# Substitutions in an antibody Fv against an R3H domain-containing protein

The target was an R3H domain-containing protein from Granulicella sp. WH15, possibly a single domain of it.

Target sequence: MSKLNNLSNRVVCFLNRVIRQSGLGLEFQVEIERRCDCGCGEDGLLVVFEGPDTDLLLANRSELLTALEHVTAAMLRLPASRRRVLSFDVGSLRAEREQRLYCEAAVAMNLVESTGRMYSFAPMVRRDRHILIHQLEDHGLHAESVGVGWHRHVVVYPSTGLAYGGVGSSPPAESSSGLSSGTSPSLGLT

Starting Fv: VH: EVQLVESGPSLVKPSQTLSLTCSVTGDSVTSHLWNWIRKFPGNKLEFMGYIDKHGHIHYKPSLKSRISITRDTSKNQYFLQLNSVTAEDTATYYCARSALYEDDDTFAMDYWGQGTSVTVSS VL: DIQMTQTTSSLSASLGDGITISCRASQDIDSYLNWYQQKPDGTVKLLIYYADSLHSGVPSRFSGSGSGTDYSLTISNLEQEDIATYFCQQAYDPSMTFGGGTKLEIK

Here is the predicted structure of the unmutated complex.
């Protein structure tokens, strides 16, 4: 809304000043990040950096990128509950992450199809889980977030049984046997 | 309006199994994450375990050899079984619903039952 | 398991006063902290989730703050209905640990 546009303008002004004064070879784009389809959540801002000096942002486990995000959030006076309104990323890191997630999804789909068993991904942040779920569902597999807190991860299930024409229950999930863990064993089928 | 009601025995003998039922109205047991919590004499709360909307279960590790959480979607109920009870299991037992607050990627227990008092003694 | 400590087990205050209840985690819980109110009749209600987000229907005189390991619940303009025991609870990992509780009495 107009509040988010005002935040975006303030972010742009601040970062342009920082980049100009530092002399860093950086540029950035501000994107609207959709957070919730129900209308109960708030959209956020994603800042994606590009340029020859992005290696400086990523050095020492992204120390400078993280510090810049924190300082910018403080300049905007965002409370702790609203700090996720603003996120910083680097174009090369974003591309590498998306490629890694795509490869992980492909491996998981192959394992699920070959073994007929579900696959559990390692814990990951909400954004990455949504990317994975979207990719898996685009290929016709059911996937969902499981676990709580920092243990939240994606689980992907095999297709609803056999080839076209089968009438059966979909996901094996559920019932009294319950799923006990956040990780699925890797099955070495020959 | 969501309501949760615990039911079961108020007295259980040592070494027996404690079985409790949570009856849910105003919501489906397949729509949220459902917890069991107990409150000991001395007012200490202990989370025991949950069953989520997909049927995935988590137990507190110290209890996992004795605890079972199940649900019955046709009756809109979920259950606690605690095997081999001792006097240390004397507590008030609560069922509670957790909602997912998606913007913060966190769960919080937004509806609780009134609690049922269970005493374990000979 | 992550330990949650509420060092003050009991507080006494007058109507209209403000109070602050503290909660400390044994490790950084990244604002994954909830506050609950248990009335004398046994009724439990969620007050605050994610350190400082007010649950729907909770009066604005309740507020949460904190980060890392240290968190607080503040109640301003105390009313008779605020007589209760207040529990913090971490939602950072599956142990879902509660604090020991802080009992509030008016007087």
């Amino acid at each position: 809304m107009s509040k988010l546009n005002n935040l975006s303008n303030r972010v742009v002004c601040f970062l342009n000043r920082v980049i100009r004064q530092s002399g860093l070879g950086l540029e950035f784009q501000v994107e609207i990040e959709r957070r919730c389809d129900c209308g109960c959540g708030e959209d956020g801002l994603l800042v994606v950096f590009e340029g020859p000096d992005t290696d400086l942002l990523l050095a020492n486990r992204s120390e400078l990128l993280t510090a810049l995000e924190h300082v910018t959030a403080a300049m905007l006076r965002l409370p702790a509950s609203r700090r996720r309104v603003l996120s910083f990323d680097v174009g090369s890191l974003r591309a590498e992450r998306e490629q890694r997630l795509y490869c992980e999804a492909a491996v998981a789909m192959n394992l699920v199809e070959s073994t007929g068993r579900m696959y559990s991904f390692a814990p990951m942040v909400r954004r990455d889980r949504h990317i994975l779920i979207h990719q898996l569902e685009d290929h016709g597999l059911h996937a969902e977030s499981v676990g709580v807190g920092w243990h939240r991860h994606v689980v992907v299930y095999p297709s609803t049984g056999l080839a076209y024409g089968g009438v059966g229950s979909s996901p094996p999930a559920e019932s009294s046997s319950g799923l006990s863990s956040g990780t699925s064993p890797s099955l070495g089928l020959t | 309006e969501v309501q949760l009601v615990e039911s079961g025995p108020s007295l259980v003998k040592p070494s027996q199994t404690l079985s409790l039922t949570c009856s849910v109205t105003g919501d489906s047991v397949t729509s949220h994450l459902w917890n069991w919590i107990r409150k000991f004499p001395g007012n200490k709360l202990e989370f025991m375990g949950y069953i989520d909307k997909h049927g995935h279960i988590h137990y507190k590790p110290s209890l996992k050899s004795r605890i079972s959480i199940t649900r019955d979607t046709s009756k809109n109920q979920y259950f606690l079984q605690l095997n081999s009870v001792t006097a240390e299991d004397t507590a008030t037992y609560y069922c509670a619903r957790s909602a997912l607050y998606e913007d913060d990627d966190t769960f919080a227990m937004d509806y609780w039952g009134q609690g049922t008092s269970v005493t374990v003694s000979s | 398991d992550i330990q949650m400590t509420q060092t003050t087990s009991s507080l006494s205050a007058s109507l209209g006063d403000g109070i602050t209840i503290s909660c400390r985690a044994s490790q950084d819980i990244d604002s994954y902290l909830n506050w609950y109110q248990q009335k004398p009749d046994g009724t439990v209600k969620l007050l605050i989730y994610y350190a400082d987000s007010l649950h729907s229907g909770v009066p604005s005189r309740f507020s949460g703050s904190g980060s890392g390991t240290d968190y607080s619940l503040t109640i301003s303009n105390l009313e008779q209905e605020d007589i209760a025991t207040y529990f913090c609870q971490q939602a950072y990992d599956p142990s879902m640990t509660f604090g020991g509780g802080t009992k509030l009495e008016i007087k």

The site centred on a strand and loop spanning Glu144 to Arg152, alongside helical Arg126 and Arg129 and patches around Gly41 and Ser81. Antibody residues carry HC (heavy chain) or LC (light chain), and all others are the target's. Numbering runs sequentially along each chain.

All structures and outcomes here were predicted by modelling, and none was tested experimentally. Each round was compared with the working design, the best so far.

## Round 1

With arginine in place of HC Tyr50, phenylalanine in place of HC His56 and isoleucine in place of LC Asp52, the variant underperformed badly in silico. Originally, the tyrosine lay against Val148, the histidine hydrogen-bonded to Glu144 and Tyr157, and the aspartate to Ser81. No reliable pose emerged, leaving the cause open.

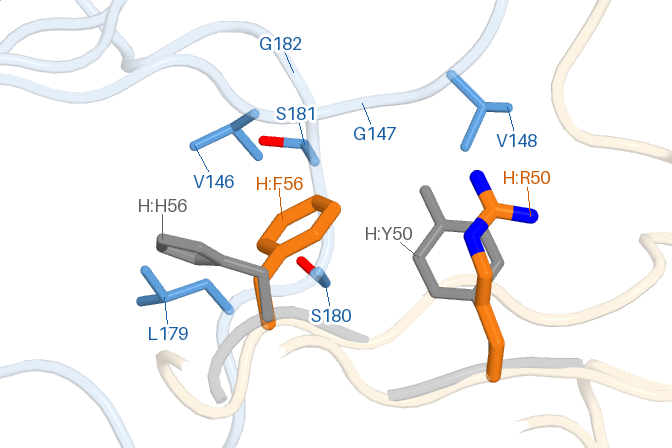
HC Arg50 and HC Phe56 overlaid on the earlier pose near Val146 and Val148, with old side chains gray, new ones orange and target residues blue. Only one of the repeated predictions is pictured each time, with dashes for its possible hydrogen bonds; some don't hold up in repeat predictions, and the text doesn't count them.

## Round 2

Leucine in place of LC Tyr50 and arginine in place of LC Ala91 underperformed by a wide margin. The tyrosine had rested on Ser81, while the alanine grazed Gly149. The pose became uncertain, perhaps because arginine needed more room.

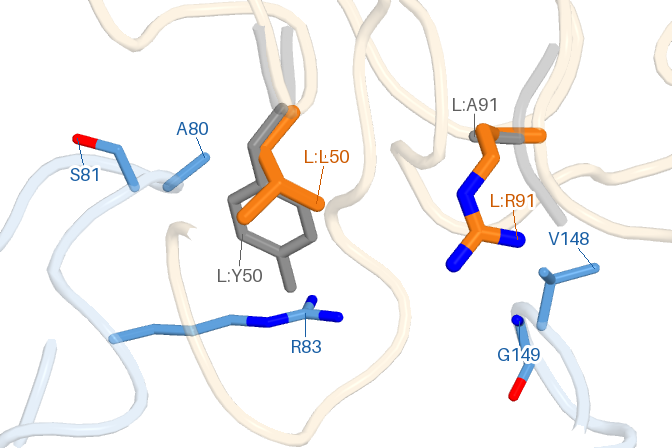
LC Leu50 and LC Arg91 overlaid on the earlier pose near Ser81 and Gly149.

## Round 3

Phenylalanine in place of HC His56, now with leucine in place of HC Phe107, underperformed. The pair removed the histidine's hydrogen-bonding groups and a CDR-H3 ring that had covered Val148 and Arg152. The complex could not be placed reliably.

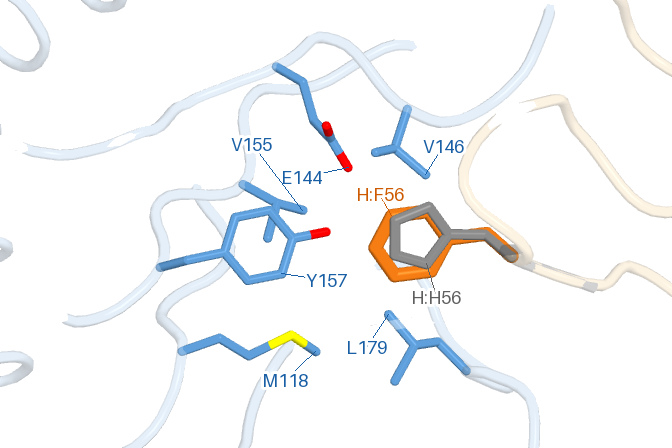
HC Phe56 overlaid on the earlier pose near Glu144, Val146 and Tyr157.

## Round 4

Arginine in place of HC Gly55 and asparagine in place of HC Asp105 underperformed sharply, with no dependable pose. The glycine had no lasting target contact, but the aspartate formed salt bridges with Arg129 and Arg152, which a neutral amide cannot reproduce.

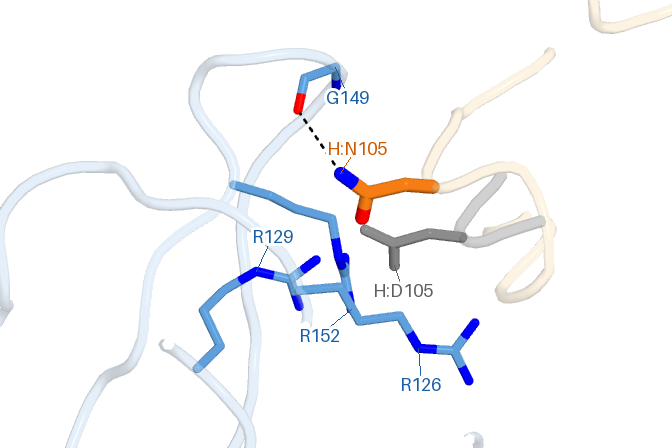
HC Asn105 with Arg126, Arg129 and Arg152.

## Round 5

A variant with tyrosine in place of HC Asp105 and aspartate in place of LC Ser53 also underperformed heavily. The serine had only brushed Ser81, so losing the charge facing the arginines seemed the likelier cause, though the pose was unresolved.

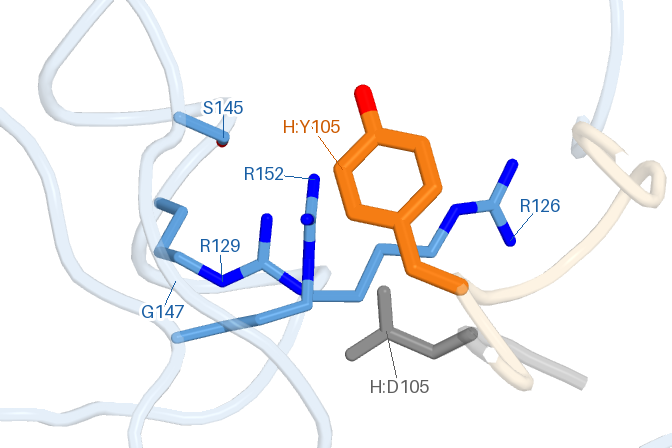
HC Tyr105 overlaid on the earlier pose near Arg126, Arg129 and Arg152.

## Round 6

Methionine in place of HC Phe107 and phenylalanine in place of LC Tyr92 greatly underperformed, leaving no trustworthy pose. The tyrosine had met Trp150 through packing and a backbone hydrogen bond, both available to phenylalanine in principle. As in round 3, removing the ring over Val148 and Arg152 was a plausible cost.

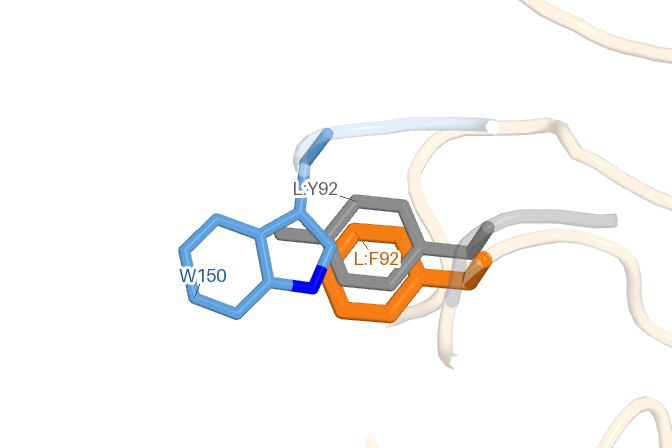
LC Phe92 overlaid on the earlier pose beside Trp150.

## Round 7

Phenylalanine in place of HC His56, paired with glycine in place of LC Tyr92, outperformed the starting Fv in silico and became the working design. HC Phe56 traded hydrogen bonds for hydrophobic contact with Met118, Val146 and Val155. LC Gly92 kept the backbone bond to Trp150.

The pose shifted, bringing LC Ile2, LC Ile29 and LC Tyr32 against Trp150, possibly through space the tyrosine had vacated, while LC Pro94 and LC Met96 left Val148. Since HC Phe56 also appeared in rounds 1 and 3, its companion substitutions evidently mattered.

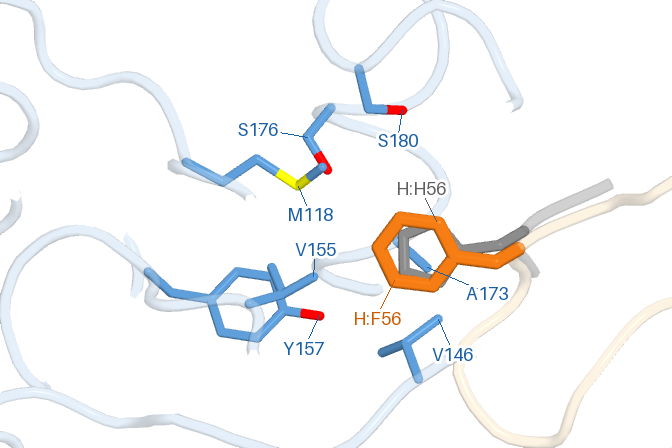
HC Phe56 with Met118, Val146, Val155 and Tyr157.

## Round 8

Tyrosine in place of HC Asp104 and tyrosine in place of LC Ala91 underperformed severely. HC Tyr104 lay against Arg82, losing the aspartate's backbone hydrogen bond to Arg84, and LC Tyr91 still only skimmed Val148 and Gly149. The added bulk may have driven the accompanying shift, which restored LC Met96 to Val148 but separated HC Leu100 from Arg152 and LC Tyr32 from Gly149.

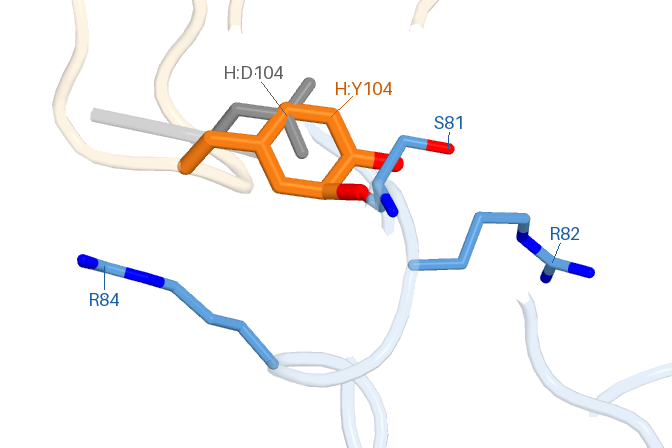
HC Tyr104 with Ser81, Arg82 and Arg84.

## Round 9

The combination of serine in place of HC Asp104 and leucine in place of LC Asp52 outperformed the working design and replaced it. The leucine extended contact from Ser81 to Ala80, a small nonpolar surface plausibly suited to it. HC Ser104 hardly reached Arg84. As the pose moved, HC Glu102 lost a backbone bond to Arg126, but HC Asp103 escaped the like charge of Glu42.

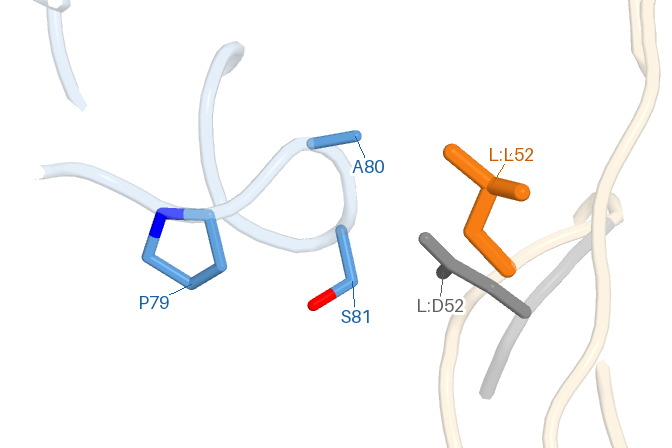
LC Leu52 with Pro79, Ala80 and Ser81.

## Round 10

Valine in place of HC Asp103 and asparagine in place of HC Ser104 underperformed. The valine exchanged contact with Gly41 and a backbone bond to Arg84 for packing against Arg35, Glu42 and Arg84, charged surroundings that may suit it poorly. The asparagine remained peripheral, and contacts regained at Arg126 did not compensate.

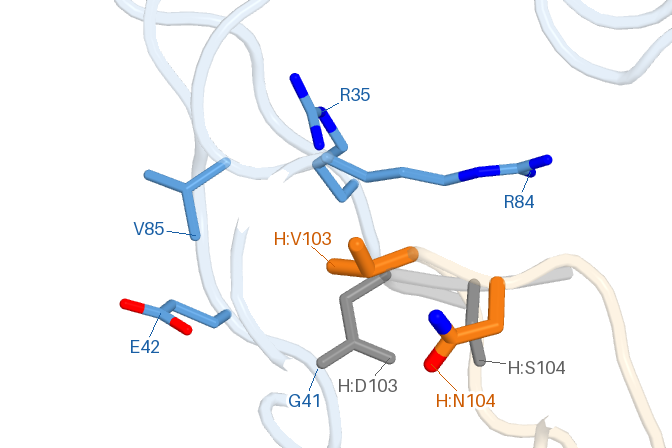
HC Val103 and HC Asn104 with Arg35, Glu42 and Arg84.

## Round 11

With methionine in place of HC Tyr50 and lysine in place of HC Gly55, the Fv underperformed drastically and had no reliable pose. Either losing the ring against Val148 or constraining CDR-H2 by replacing its flexible glycine could have been responsible.

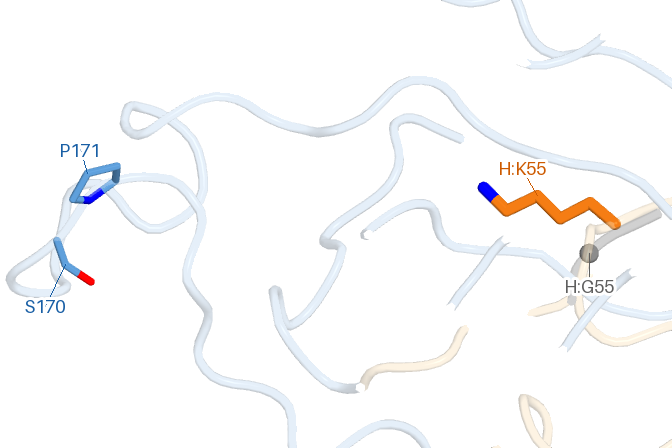
HC Lys55 with Ser170 and Pro171.

## Round 12

Valine in place of HC Phe56 and asparagine in place of HC Tyr101 underperformed substantially. The phenylalanine had spanned Met118, Val146, Val155 and Tyr157, and the tyrosine had leaned on Cys40. Smaller side chains probably could not cover these surfaces, although the pose was too uncertain to tell.

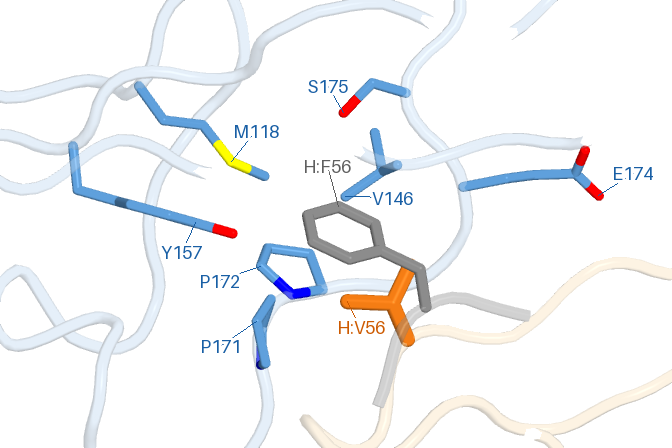
HC Val56 overlaid on the earlier pose near Met118, Val146 and Tyr157.

## Round 13

Proline in place of HC Phe56 and threonine in place of LC Leu52 underperformed. The proline retained only a glancing touch on Val146, and the threonine kept Ser81 but lost Ala80. Reduced hydrophobic coverage was the likely explanation.

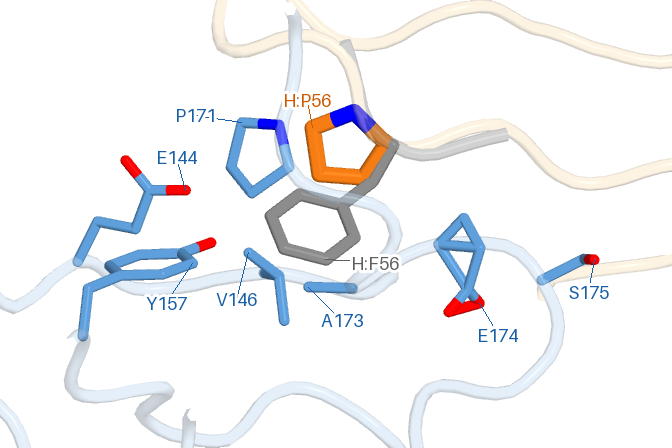
HC Pro56 with Glu144, Val146 and Tyr157.

## Round 14

Tyrosine in place of HC Ile57, aspartate in place of HC Leu100 and glycine in place of HC Glu102 together outperformed the working design in silico and were carried forward. The tyrosine reached Ser170, where the isoleucine had no steady partner. The aspartate turned packing against Arg152 into a salt bridge.

The glycine surrendered a salt bridge to Arg126 and most contact with Arg35 and Cys36. In the shifted pose, HC Asp105 lay against Arg126, HC Asp103 hydrogen-bonded to the Glu42 backbone, and HC Phe56 left Val155. Better charge placement may have helped, but no substitution was isolated.

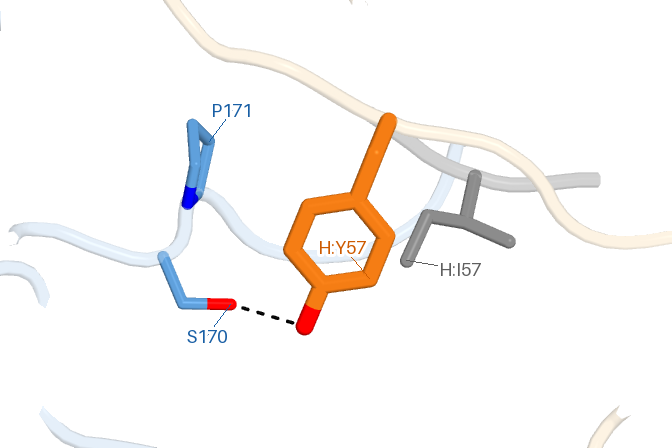
HC Tyr57 with Ser170 and Pro171.

## Round 15

Alanine in place of HC Ser104, asparagine in place of HC Asp105 and lysine in place of LC Leu52 underperformed by far, without a dependable pose. The serine's contact had been marginal. The other changes neutralized the partner of Arg129 and Arg152, echoing rounds 4 and 5, and introduced charge where leucine had met Ala80.

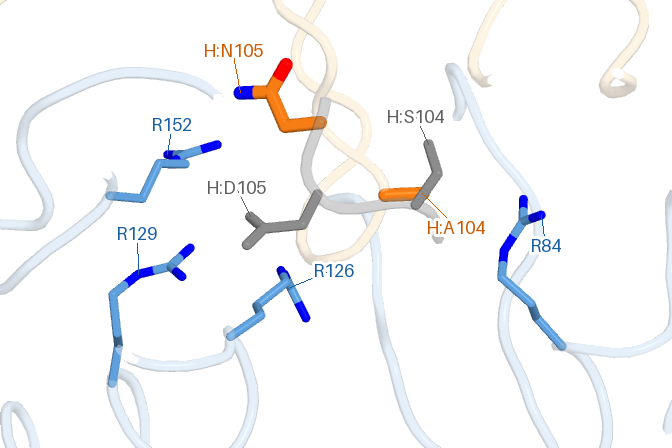
HC Ala104 and HC Asn105 overlaid on the earlier pose near Arg84, Arg129 and Arg152.

## Round 16

Glutamate in place of HC Asp100, with leucine in place of LC Tyr49, underperformed. The leucine lost a faint framework contact with Gly41. The glutamate still paired with Arg152, but the pose moved and HC Asp105 lost its own bridge to that arginine, suggesting that the longer acid disturbed their sharing.

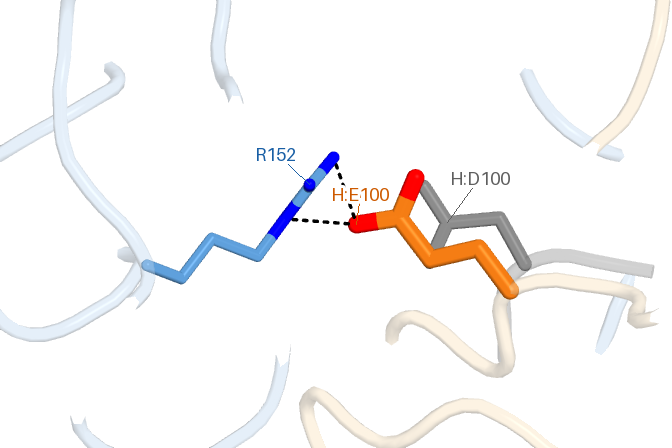
HC Glu100 with Arg152.

## Round 17

Methionine in place of LC Gly92 and lysine in place of LC Pro94 underperformed steeply. The glycine had been backbone-bonded to Trp150, and the proline had settled against Val148 and His151. Crowding or lost CDR-L3 rigidity might explain this, but no reliable pose was available.

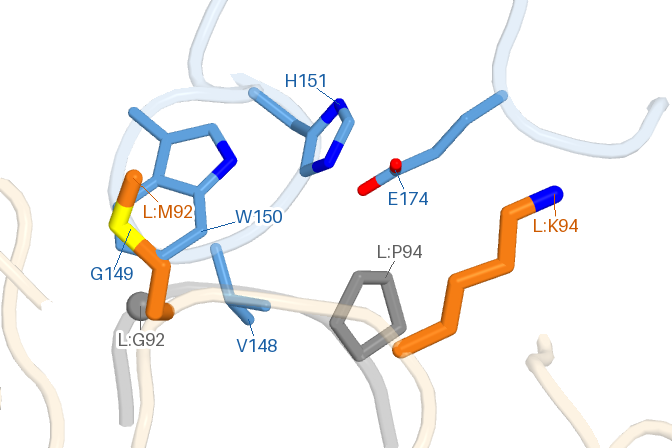
LC Met92 and LC Lys94 overlaid on the earlier pose near Val148, Trp150 and His151.

## The final design and what the target favored

The round 14 design was the overall best, far outperforming the start in silico with a confidently predicted interface. It carried HC Phe56, HC Tyr57, HC Asp100, HC Gly102, HC Ser104, LC Leu52 and LC Gly92.

Final Fv: VH: EVQLVESGPSLVKPSQTLSLTCSVTGDSVTSHLWNWIRKFPGNKLEFMGYIDKHGFYHYKPSLKSRISITRDTSKNQYFLQLNSVTAEDTATYYCARSADYGDSDTFAMDYWGQGTSVTVSS VL: DIQMTQTTSSLSASLGDGITISCRASQDIDSYLNWYQQKPDGTVKLLIYYALSLHSGVPSRFSGSGSGTDYSLTISNLEQEDIATYFCQQAGDPSMTFGGGTKLEIK

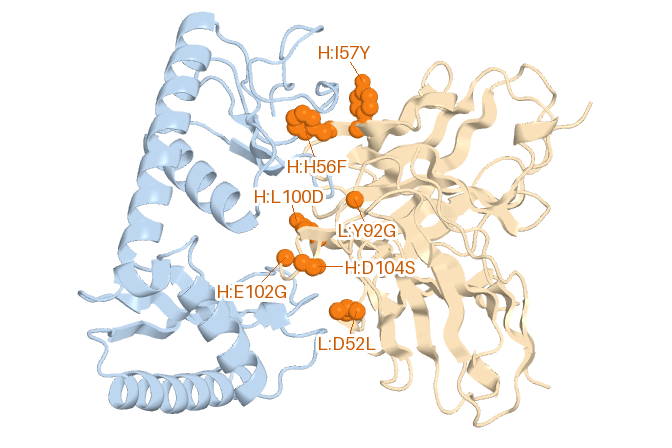
The final complex, with the target pale blue, the Fv pale orange and side chains differing from the start as orange spheres.

Substitutions always came in groups, so individual preferences remained inferences. The predictions favored short acids at HC 100 and HC 105 facing Arg152, with the latter also reaching Arg129, and HC Asp103 near Glu42 and Arg84. They favored aromatic rings at HC 50 and HC 107 over Val148, and at HC 56 over Val146 and Tyr157. Glycine at LC 92 kept its backbone bond while neighbors enclosed Trp150, and leucine at LC 52 suited Ala80 and Ser81.

The changes to avoid, by these predictions, were neutralizing HC Asp105, lengthening HC Asp100, removing those aromatic rings, and placing large side chains at HC 55 or LC 91.